# Shaping a nanobody against a YhbY family RNA-binding protein

The surface this nanobody covers runs from the target's N-terminal tail and first helix, across a β-strand, to a second helix and nearby loops. It mixes hydrophobic side chains, charged groups and exposed backbone. The target is a YhbY family RNA-binding protein from a Pseudomonadota bacterium.

Target sequence: MIFDAATKKRLRADAHQIKPVVMIGQQGHTAAVAAAIDEALVDHELIKVRLRGIERDRRKNVMADICRDLDAEFVALIGTVATLYRARPKKDD

Starting nanobody: DVQLQESGGGLVQAGGSLRLSCAASGSTSGINSMGWWRQAPGKEREFVARIGISGETNLADSVKGRFTISIDSAENTLALQMNRLKPEDTAVYYCFARDGRRYWGQGTQVTVSS

The two are predicted to dock like this:
């Protein structure tokens, strides 16, 4: 079953306990920001990113663009904090 | 493994509607995002729409207001309702899913005649 309750609950619980590890400033989607987020996803798979100085109506789009470029899941945006997820490579294909 | 099978493509006149479906099978318990990309002849594959496990949706600007994405978790299906279709929407539409990795379907052709 897709979007099953167990998966949703696990992601919420895991995300609740983490603190933002990357900050995005007014410049938004820069190469430096993308590199920092990519590195954080490799290190942690599930991360929070704080957006500072970006207007409310632009935050969703900025994060969606970054996630598309990094092949990452845009899990949630609550206020100024986005939750992102990307699994590390496994031994399978 | 996640297997994705698109359906619902076809030929439609401009201004018309189509509903695409994507059935997911295999190891589906962990999928946290699904959506659609499309590729027109001679162009790069481009993003169309996604829906995440939290219910958050994102649509490309070119389809906002015309396309609606939805999911039936019990049936393991993703749908894309496409209204007010334009010739520019002509493309092969690919379903994708993520469980931390990305999986692609085989694609379904949508052709919008003027």
């Amino acid at each position: 079953m897709i979007f099953d309750a167990a998966t949703k609950k696990r992601l919420r619980a895991d995300a609740h306990q983490i603190k933002p590890v990357v900050m995005i400033g007014q410049q938004g989607h820069t190469a430096a920001v993308a590199a920092a987020i990519d590195e954080a996803l490799v290190d942690h798979e599930l991360i929070k990113v704080r957006l500072r100085g970006i207007e409310r109506d632009r935050r969703k789009n900025v994060m969606a663009d970054i996630c598309r470029d990094l092949d990452a899941e845009f899990v949630a945006l609550i206020g100024t904090v986005a939750t992102l997820y990307r699994a590390r490579p496994k031994k399978d294909d | 493994d996640v297997q994705l099978q698109e359906s619902g493509g076809g030929l439609v006149q401009a201004g018309g509607s189509l509903r695409l479906s994507c059935a997911a099978s295999g190891s589906t318990s962990g999928i946290n995002s699904m959506g659609w990309w499309r590729q027109a002849p001679g162009k790069e594959r481009e993003f169309v729409a996604r829906i995440g496990i939290s219910g958050e949706t994102n649509l490309a600007d070119s389809v906002k207001g015309r396309f609606t994405i939805s999911i039936d978790s019990a049936e393991n299906t993703l749908a894309l309702q496409m209204n007010r279709l334009k010739p520019e929407d002509t493309a092969v539409y690919y379903c994708f899913a993520r469980d931390g990795r990305r999986y692609w379907g085989q694609g379904t052709q949508v052709t919008v005649s003027s």

All structures and binding outcomes here are computational estimates, and none has been measured. Each variant is built on and compared with the incumbent, the best design so far. Edits are always in the binder, and numbering is sequential along each chain, not by an antibody scheme.

## The central strand and its surroundings

Q: Do p.Ser29Met, p.Arg50Met and p.Asp99Met push affinity up or down? Binder Arg50, in CDR2, forms a salt bridge with target Glu73 and hydrogen-bonds to the target's Phe74 backbone; the other two only graze the surface.

A: Far down, by prediction, and the incumbent stays. No reliable pose emerges. Losing the salt bridge is a plausible cause, though the edits are not separated.

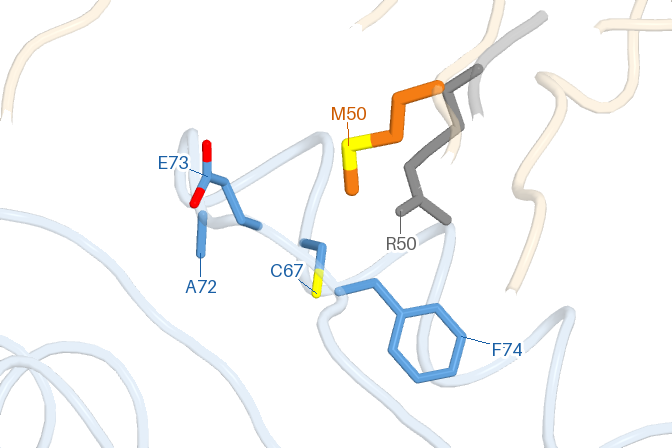
Close-up of p.Arg50Met near target Glu73 and Phe74, with the old side chain gray, the new one orange and target residues blue. Here and below, any dashes link polar atoms that lie close in one sampled model; the description keeps to bonds found in a majority of the models.

Q: Are p.Ser29Asp, p.Ile51Ala and p.Arg101Lys deleterious? Binder Ser29 grazes the target's N-terminal region, Ile51 rests on target Phe3, and Arg101 contacts target Ala87, Lys90 and the Arg88 backbone.

A: Yes, predicted binding weakens, so they are dropped. The complex cannot be modelled confidently. Alanine may cover Phe3 too thinly, but any of the edits could contribute.

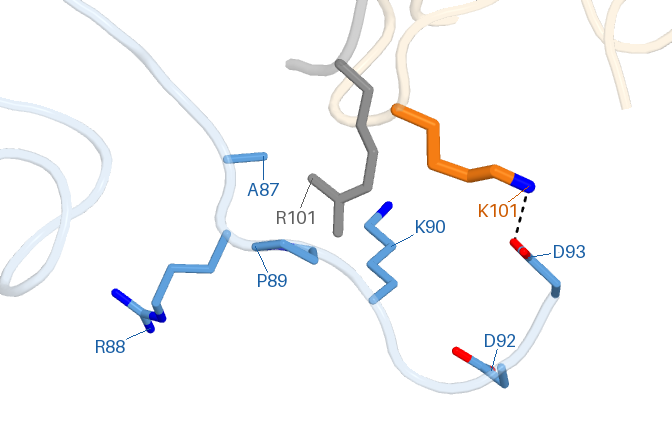
The edit p.Arg101Lys near target Ala87, Arg88 and Lys90.

Q: What's the verdict on p.Arg50Ile alone, replacing the arginine that engages target Glu73 and Phe74?

A: Unfavourable, with weaker predicted binding; arginine stays. No dependable pose results. This isolated edit suggests that the site needs arginine's reach, charge or hydrogen bonding, which isoleucine lacks.

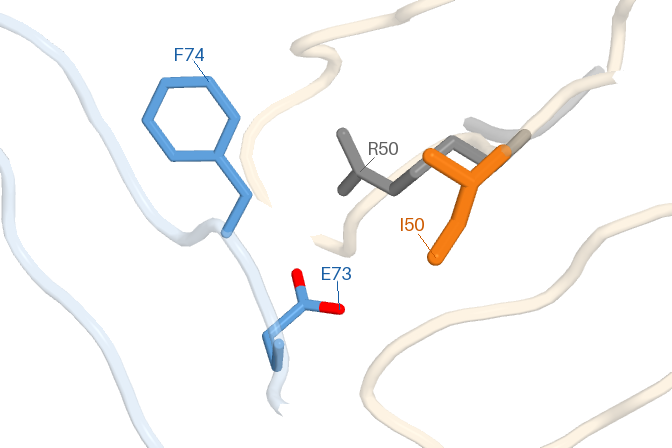
The edit p.Arg50Ile beside target Glu73 and Phe74.

Q: What happens to affinity with p.Arg50Leu and p.Gly100Val? Arg50 pairs with target Glu73, while Gly100 in CDR3 shares a backbone hydrogen bond with target Ala87.

A: Predicted affinity falls sharply, and both are discarded. The binder's placement is uncertain. Every variant with a hydrophobic replacement for Arg50 fares poorly, though valine may add its own cost.

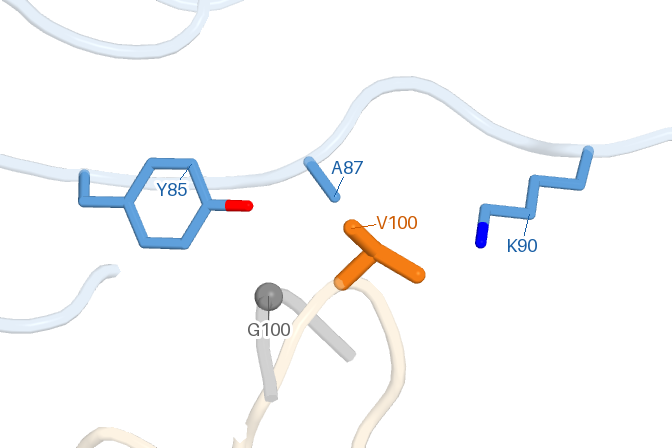
The edit p.Gly100Val, laid onto the earlier pose, near target Tyr85 and Ala87.

Q: Which way do p.Asn32Leu and p.Ser54Leu move affinity? Asn32 in CDR1 touches target Leu11, and Ser54 in CDR2 hydrogen-bonds to the target's Val75 backbone.

A: Up, in the prediction, making this the incumbent. Leu32 lies against target Glu73, Val75 and Tyr85. Leu54 covers target Phe74, Val75 and Ala76, and its backbone bonds to target Lys60. Burying this largely nonpolar stretch probably explains the pair's gain.

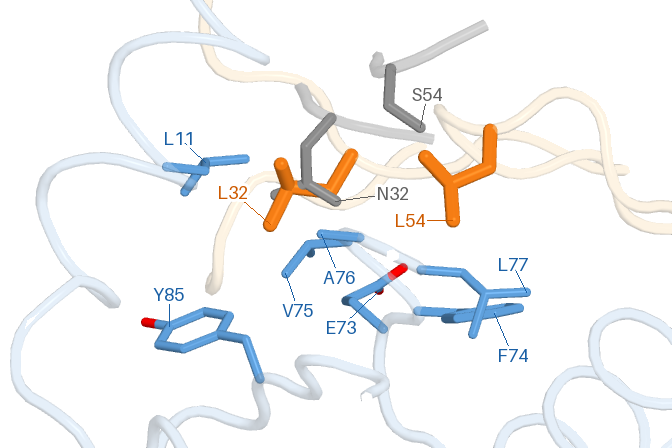
The edits p.Asn32Leu and p.Ser54Leu around target Phe74, Val75 and Tyr85.

## The N-terminal patch and the rim

Q: Do p.Thr28Ala, p.Gly52Asp and p.Ile53Ser harm binding? Thr28 bonds to the target's Met1 backbone and touches its Ile2, Gly52 skims target Phe3, and Ile53 meets target Phe3 and Lys8.

A: Yes, the predicted harm is large, and none is kept. No trustworthy pose remains. The smaller side chains may loosen the hold on the tail, and aspartate may repel target Glu73.

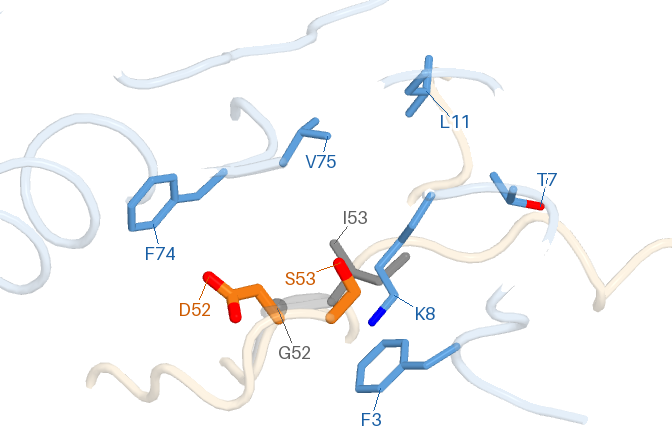
The edits p.Ile53Ser and p.Gly52Asp near target Phe3, Lys8 and Phe74.

Q: How does p.Ile51Met fare, at a CDR2 position resting on target Phe3?

A: Neutral: predicted binding is about unchanged, and isoleucine stays. Methionine touches the same ring, suggesting that either sizeable hydrophobic side chain serves.

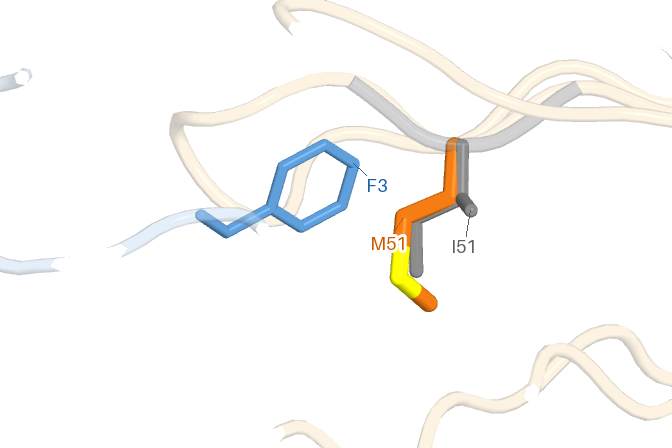
The edit p.Ile51Met beside target Phe3.

Q: What does p.Arg101Tyr do to affinity? In the incumbent, this CDR3 arginine only brushes target Asp93.

A: Computed affinity holds steady, and the incumbent stands. Tyrosine leans on target Lys90, a peripheral contact that apparently adds little.

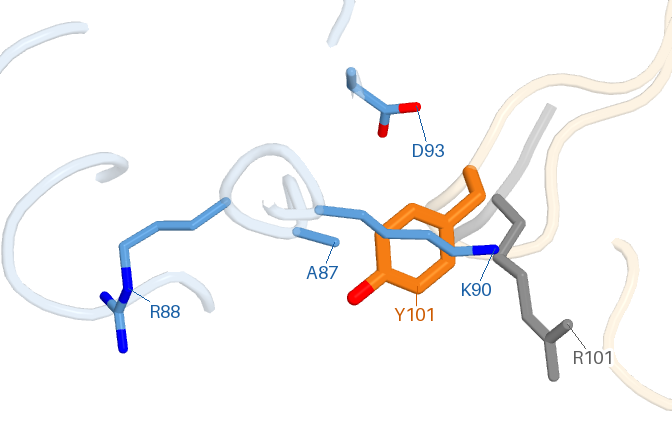
The edit p.Arg101Tyr near target Lys90 and Asp93.

Q: Do p.Ile31Thr, p.Ile51Leu and p.Gly52Pro raise or lower affinity? Ile31 touches target Ile2, while Ile51 rests on target Phe3 and Gly52 skims it.

A: They lower predicted affinity and are dropped. The binder sits differently, with Thr31 on target Ala87, Leu51 scarcely reaching target Phe3 and Pro52 grazing target Glu73. Weaker anchoring to the tail, or proline's rigid backbone, could be responsible.

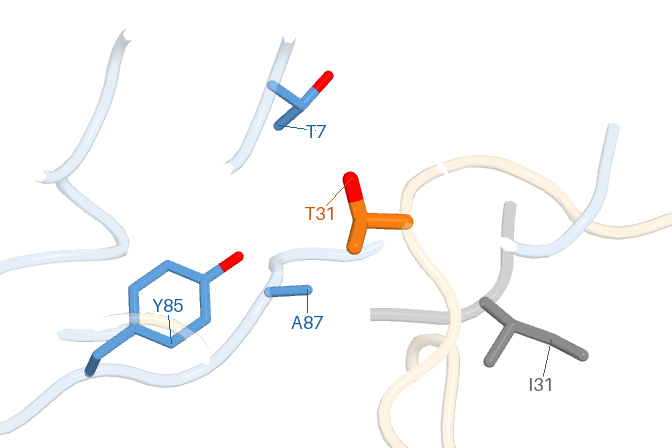
The edit p.Ile31Thr near target Thr7, Tyr85 and Ala87, with the old binder laid onto the new pose.

Q: Are p.Glu56Tyr and p.Asn58Arg deleterious? Glu56 lies against target Lys60, Ala64 and Phe74; Asn58 hydrogen-bonds to target Asp65 and touches target Arg68.

A: Yes, severely so in the prediction; the incumbent stays. There is no reliable pose to inspect, but two bulky residues may crowd this helix, and arginine would bring like charge near Arg68.

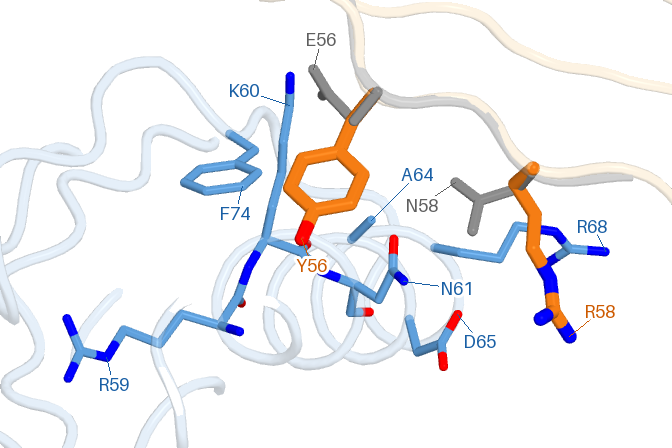
The edits p.Glu56Tyr and p.Asn58Arg, laid onto the earlier pose, near target Lys60, Asp65 and Arg68.

## Around target Glu73 and Val75

Q: What's the verdict on p.Leu32Asn, p.Leu54Ser and p.Asp99Arg? The leucines cover target Glu73 through Ala76 and Tyr85, while Asp99 has no lasting contact.

A: Unfavourable, with weaker modelled binding, so the incumbent holds. Asn32 touches only target Glu73, Ser54 bonds to the target's Val75 backbone, and Arg99 finds no steady partner. This supports the inferred value of the leucines' nonpolar cover.

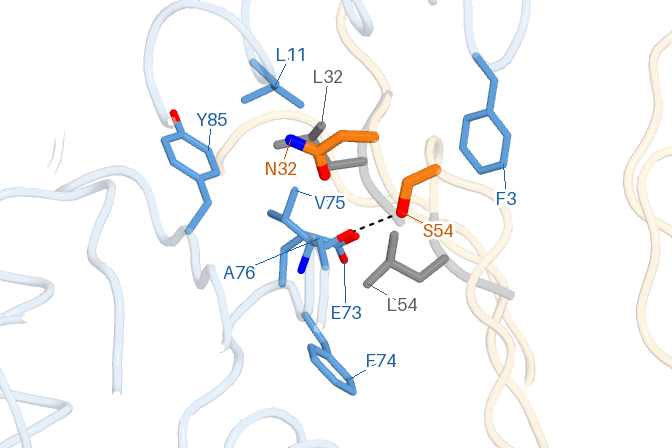
The edits p.Leu32Asn and p.Leu54Ser around target Glu73, Val75 and Tyr85.

Q: What happens when p.Ser33Ile replaces the CDR1 serine that hydrogen-bonds to target Glu73?

A: Predicted affinity falls, and serine stays. Isoleucine touches Glu73 without that bond, and binder Arg50 loses its salt bridge to it. The carboxylate seems to prefer a small polar neighbour.

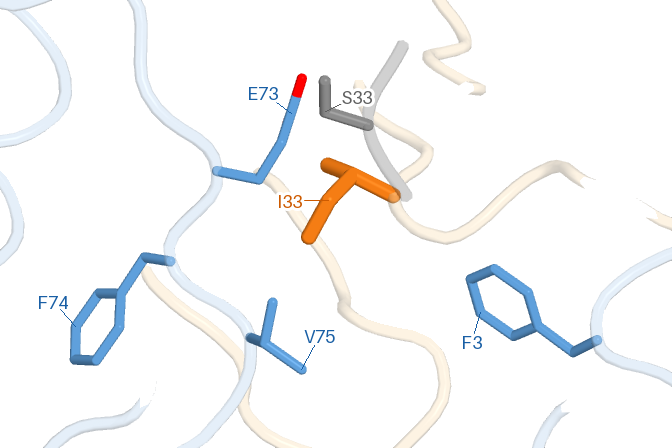
The edit p.Ser33Ile near target Glu73 and Phe74.

Q: Does p.Leu32Val push affinity up or down? The leucine contacts target Glu73, Val75 and Tyr85.

A: Neither direction, the prediction suggests, so leucine remains. Valine keeps Glu73 and Tyr85 but misses Val75. A smaller hydrophobic residue appears sufficient.

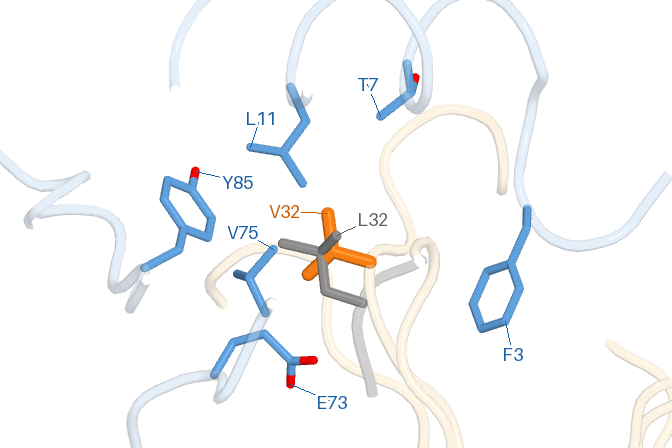
The edit p.Leu32Val near target Glu73, Val75 and Tyr85.

Q: Do p.Ser33Phe, p.Met34Tyr and p.Arg102Asn impair binding? Ser33 bonds to target Glu73, Met34 grazes target Ile2 and Phe3, and Arg102 forms a salt bridge with target Asp71.

A: Yes, expected binding weakens, and they are discarded. The pose shifts: Tyr34 settles on Ile2 and Phe3 and bonds to the Ile2 backbone, Phe33 merely touches Glu73, and Asn102 disengages. The lost bonds to the two acids may outweigh the added packing.

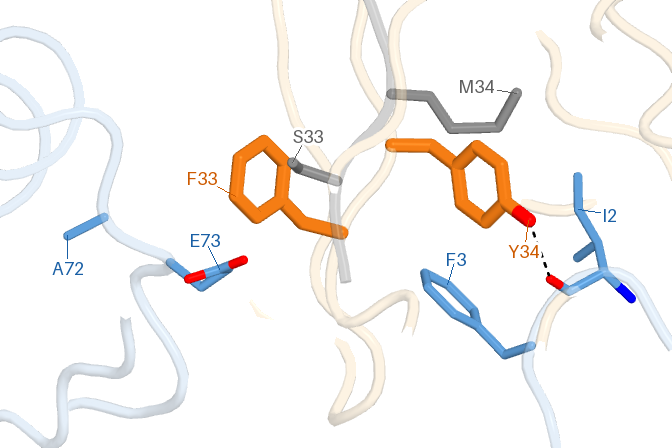
The edits p.Met34Tyr and p.Ser33Phe near target Ile2, Phe3 and Glu73.

Q: How does p.Ile53Gln fare, where isoleucine sits against target Phe3 and Lys8?

A: Unfavourably, with weaker predicted binding; isoleucine stays. Glutamine keeps both contacts and adds hydrogen bonds to the target's Phe74 and Val75 backbone. These may not repay the cost of stripping water from an amide in nonpolar surroundings.

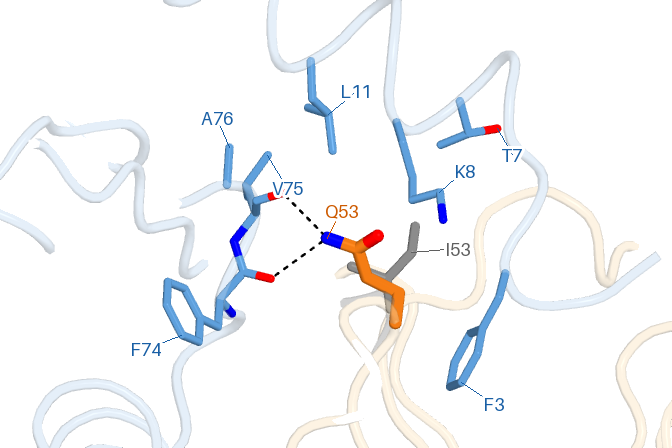
The edit p.Ile53Gln among target Phe3, Lys8, Phe74 and Val75.

## The acidic patch, helix and strand edge

Q: What happens to affinity with p.Arg98Lys? This CDR3 arginine forms salt bridges with target Asp71 and Glu73.

A: Predicted affinity rises, and the variant becomes the incumbent. Lysine keeps both bridges and adds a hydrogen bond to the Asp71 backbone. Its compact charged tip may fit better between the acids.

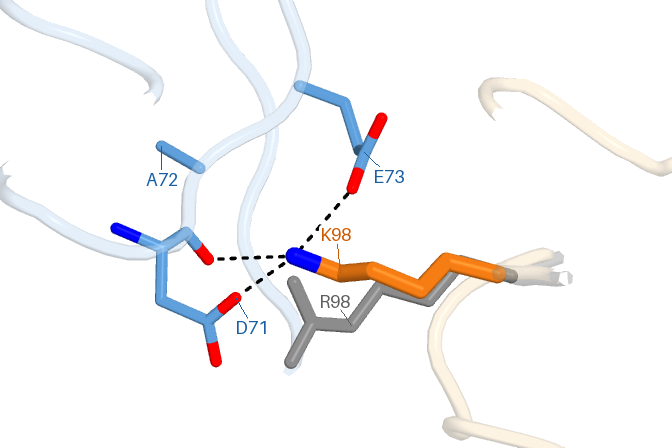
The edit p.Arg98Lys beside target Asp71 and Glu73.

Q: Which way does p.Glu56Val move affinity? The glutamate lies against target Lys60, Ala64 and Phe74.

A: Up, as computed, and it is carried forward. Valine keeps Lys60 and Ala64, while binder Ile53 gains contact with target Val75. Glutamate makes no salt bridge in the preceding design, so a compact nonpolar group may be cheaper to bury.

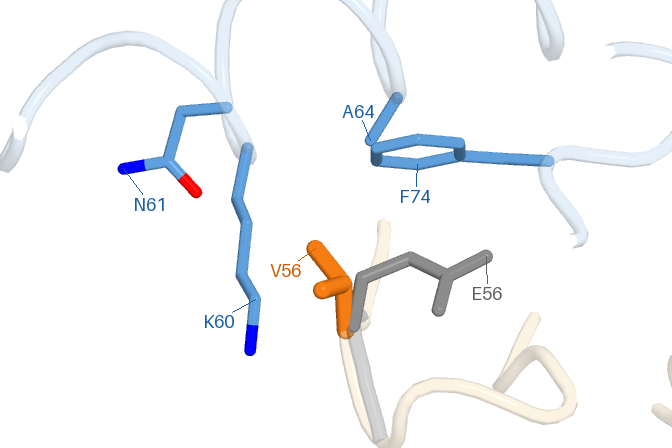
The edit p.Glu56Val near target Lys60, Ala64 and Phe74.

Q: Are p.Gly52Ile and p.Asp99Ile deleterious? Gly52 lightly touches target Phe3, as Asp99 does target Tyr85.

A: Yes, predicted binding is far weaker, and neither is kept. Ile52 reaches target Phe74, and Ile99 still only grazes Tyr85. These contacts do not explain so large a loss.

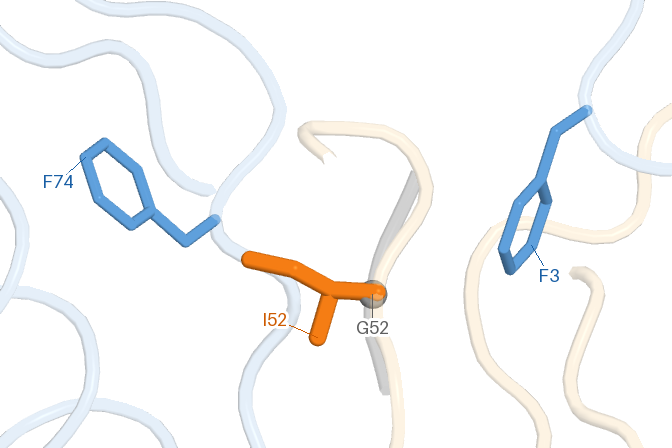
The edit p.Gly52Ile near target Phe3 and Phe74.

Q: What's the verdict on p.Gly52His, p.Leu54Ile and p.Gly100Arg? Gly52 skims target Phe3, Leu54 covers target Phe74 through Ala76, and Gly100 brushes target Tyr85 and Ala87.

A: Favourable: predicted binding improves, and all three are kept. His52 lies against target Glu73 and Phe74 and bonds to the Phe74 backbone, while Ile54 preserves leucine's contacts. Arg100 forms a salt bridge with target Glu45, bonds to Tyr85 and rests on Ala87. The new polar contacts plausibly help, but no single edit can be credited.

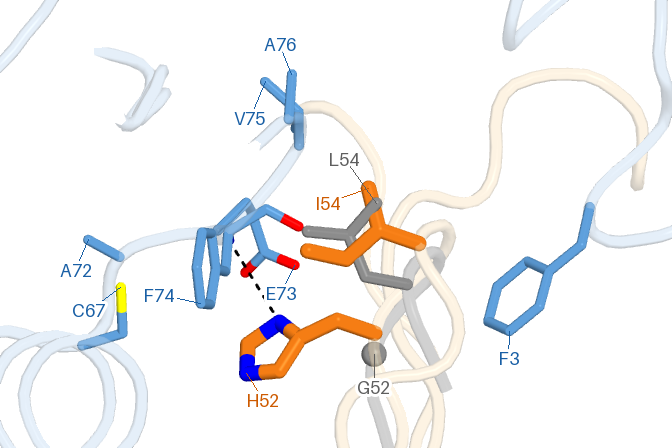
The edits p.Leu54Ile and p.Gly52His along target Glu73 through Ala76.

## The whole interface

That variant is the best overall, with a confidently modelled interface and far better predicted binding than the start. It carries p.Asn32Leu, p.Gly52His, p.Ser54Ile, p.Glu56Val, p.Arg98Lys and p.Gly100Arg.

Final nanobody: DVQLQESGGGLVQAGGSLRLSCAASGSTSGILSMGWWRQAPGKEREFVARIHIIGVTNLADSVKGRFTISIDSAENTLALQMNRLKPEDTAVYYCFAKDRRRYWGQGTQVTVSS

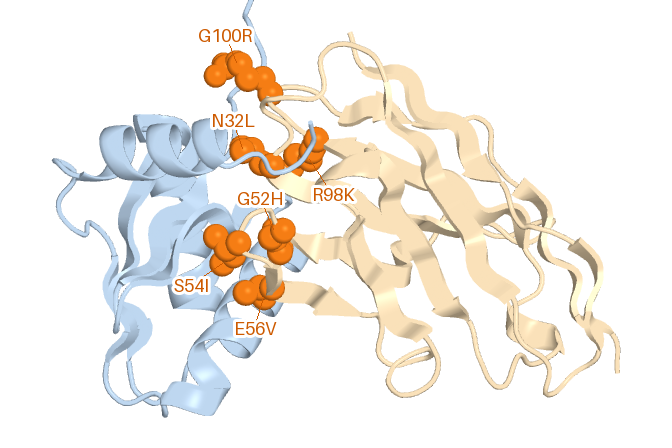
The final complex, with the target pale blue, the binder pale orange and side chains that differ from the start as orange spheres.

The predictions favour positive and polar partners for the target's Asp71 and Glu73: binder Arg50, Lys98, Arg102 and a small hydrogen-bonding Ser33. Around these they favour aliphatic side chains, with leucine or valine at binder position 32, leucine or isoleucine at 54, and valine at 56. Hydrophobic residues at binder positions 51 and 53 cover target Phe3, while binder Thr28 holds the tail and Asn58 the helix. Binder His52 and Arg100 are supported only as a set with Ile54.

The predictions argue against hydrophobic replacements at binder positions 33 and 50, polar ones at 53, and bulky residues at 56 and 58 together. Aspartate, proline and isoleucine at 52 also warrant caution, although each appears only alongside other edits.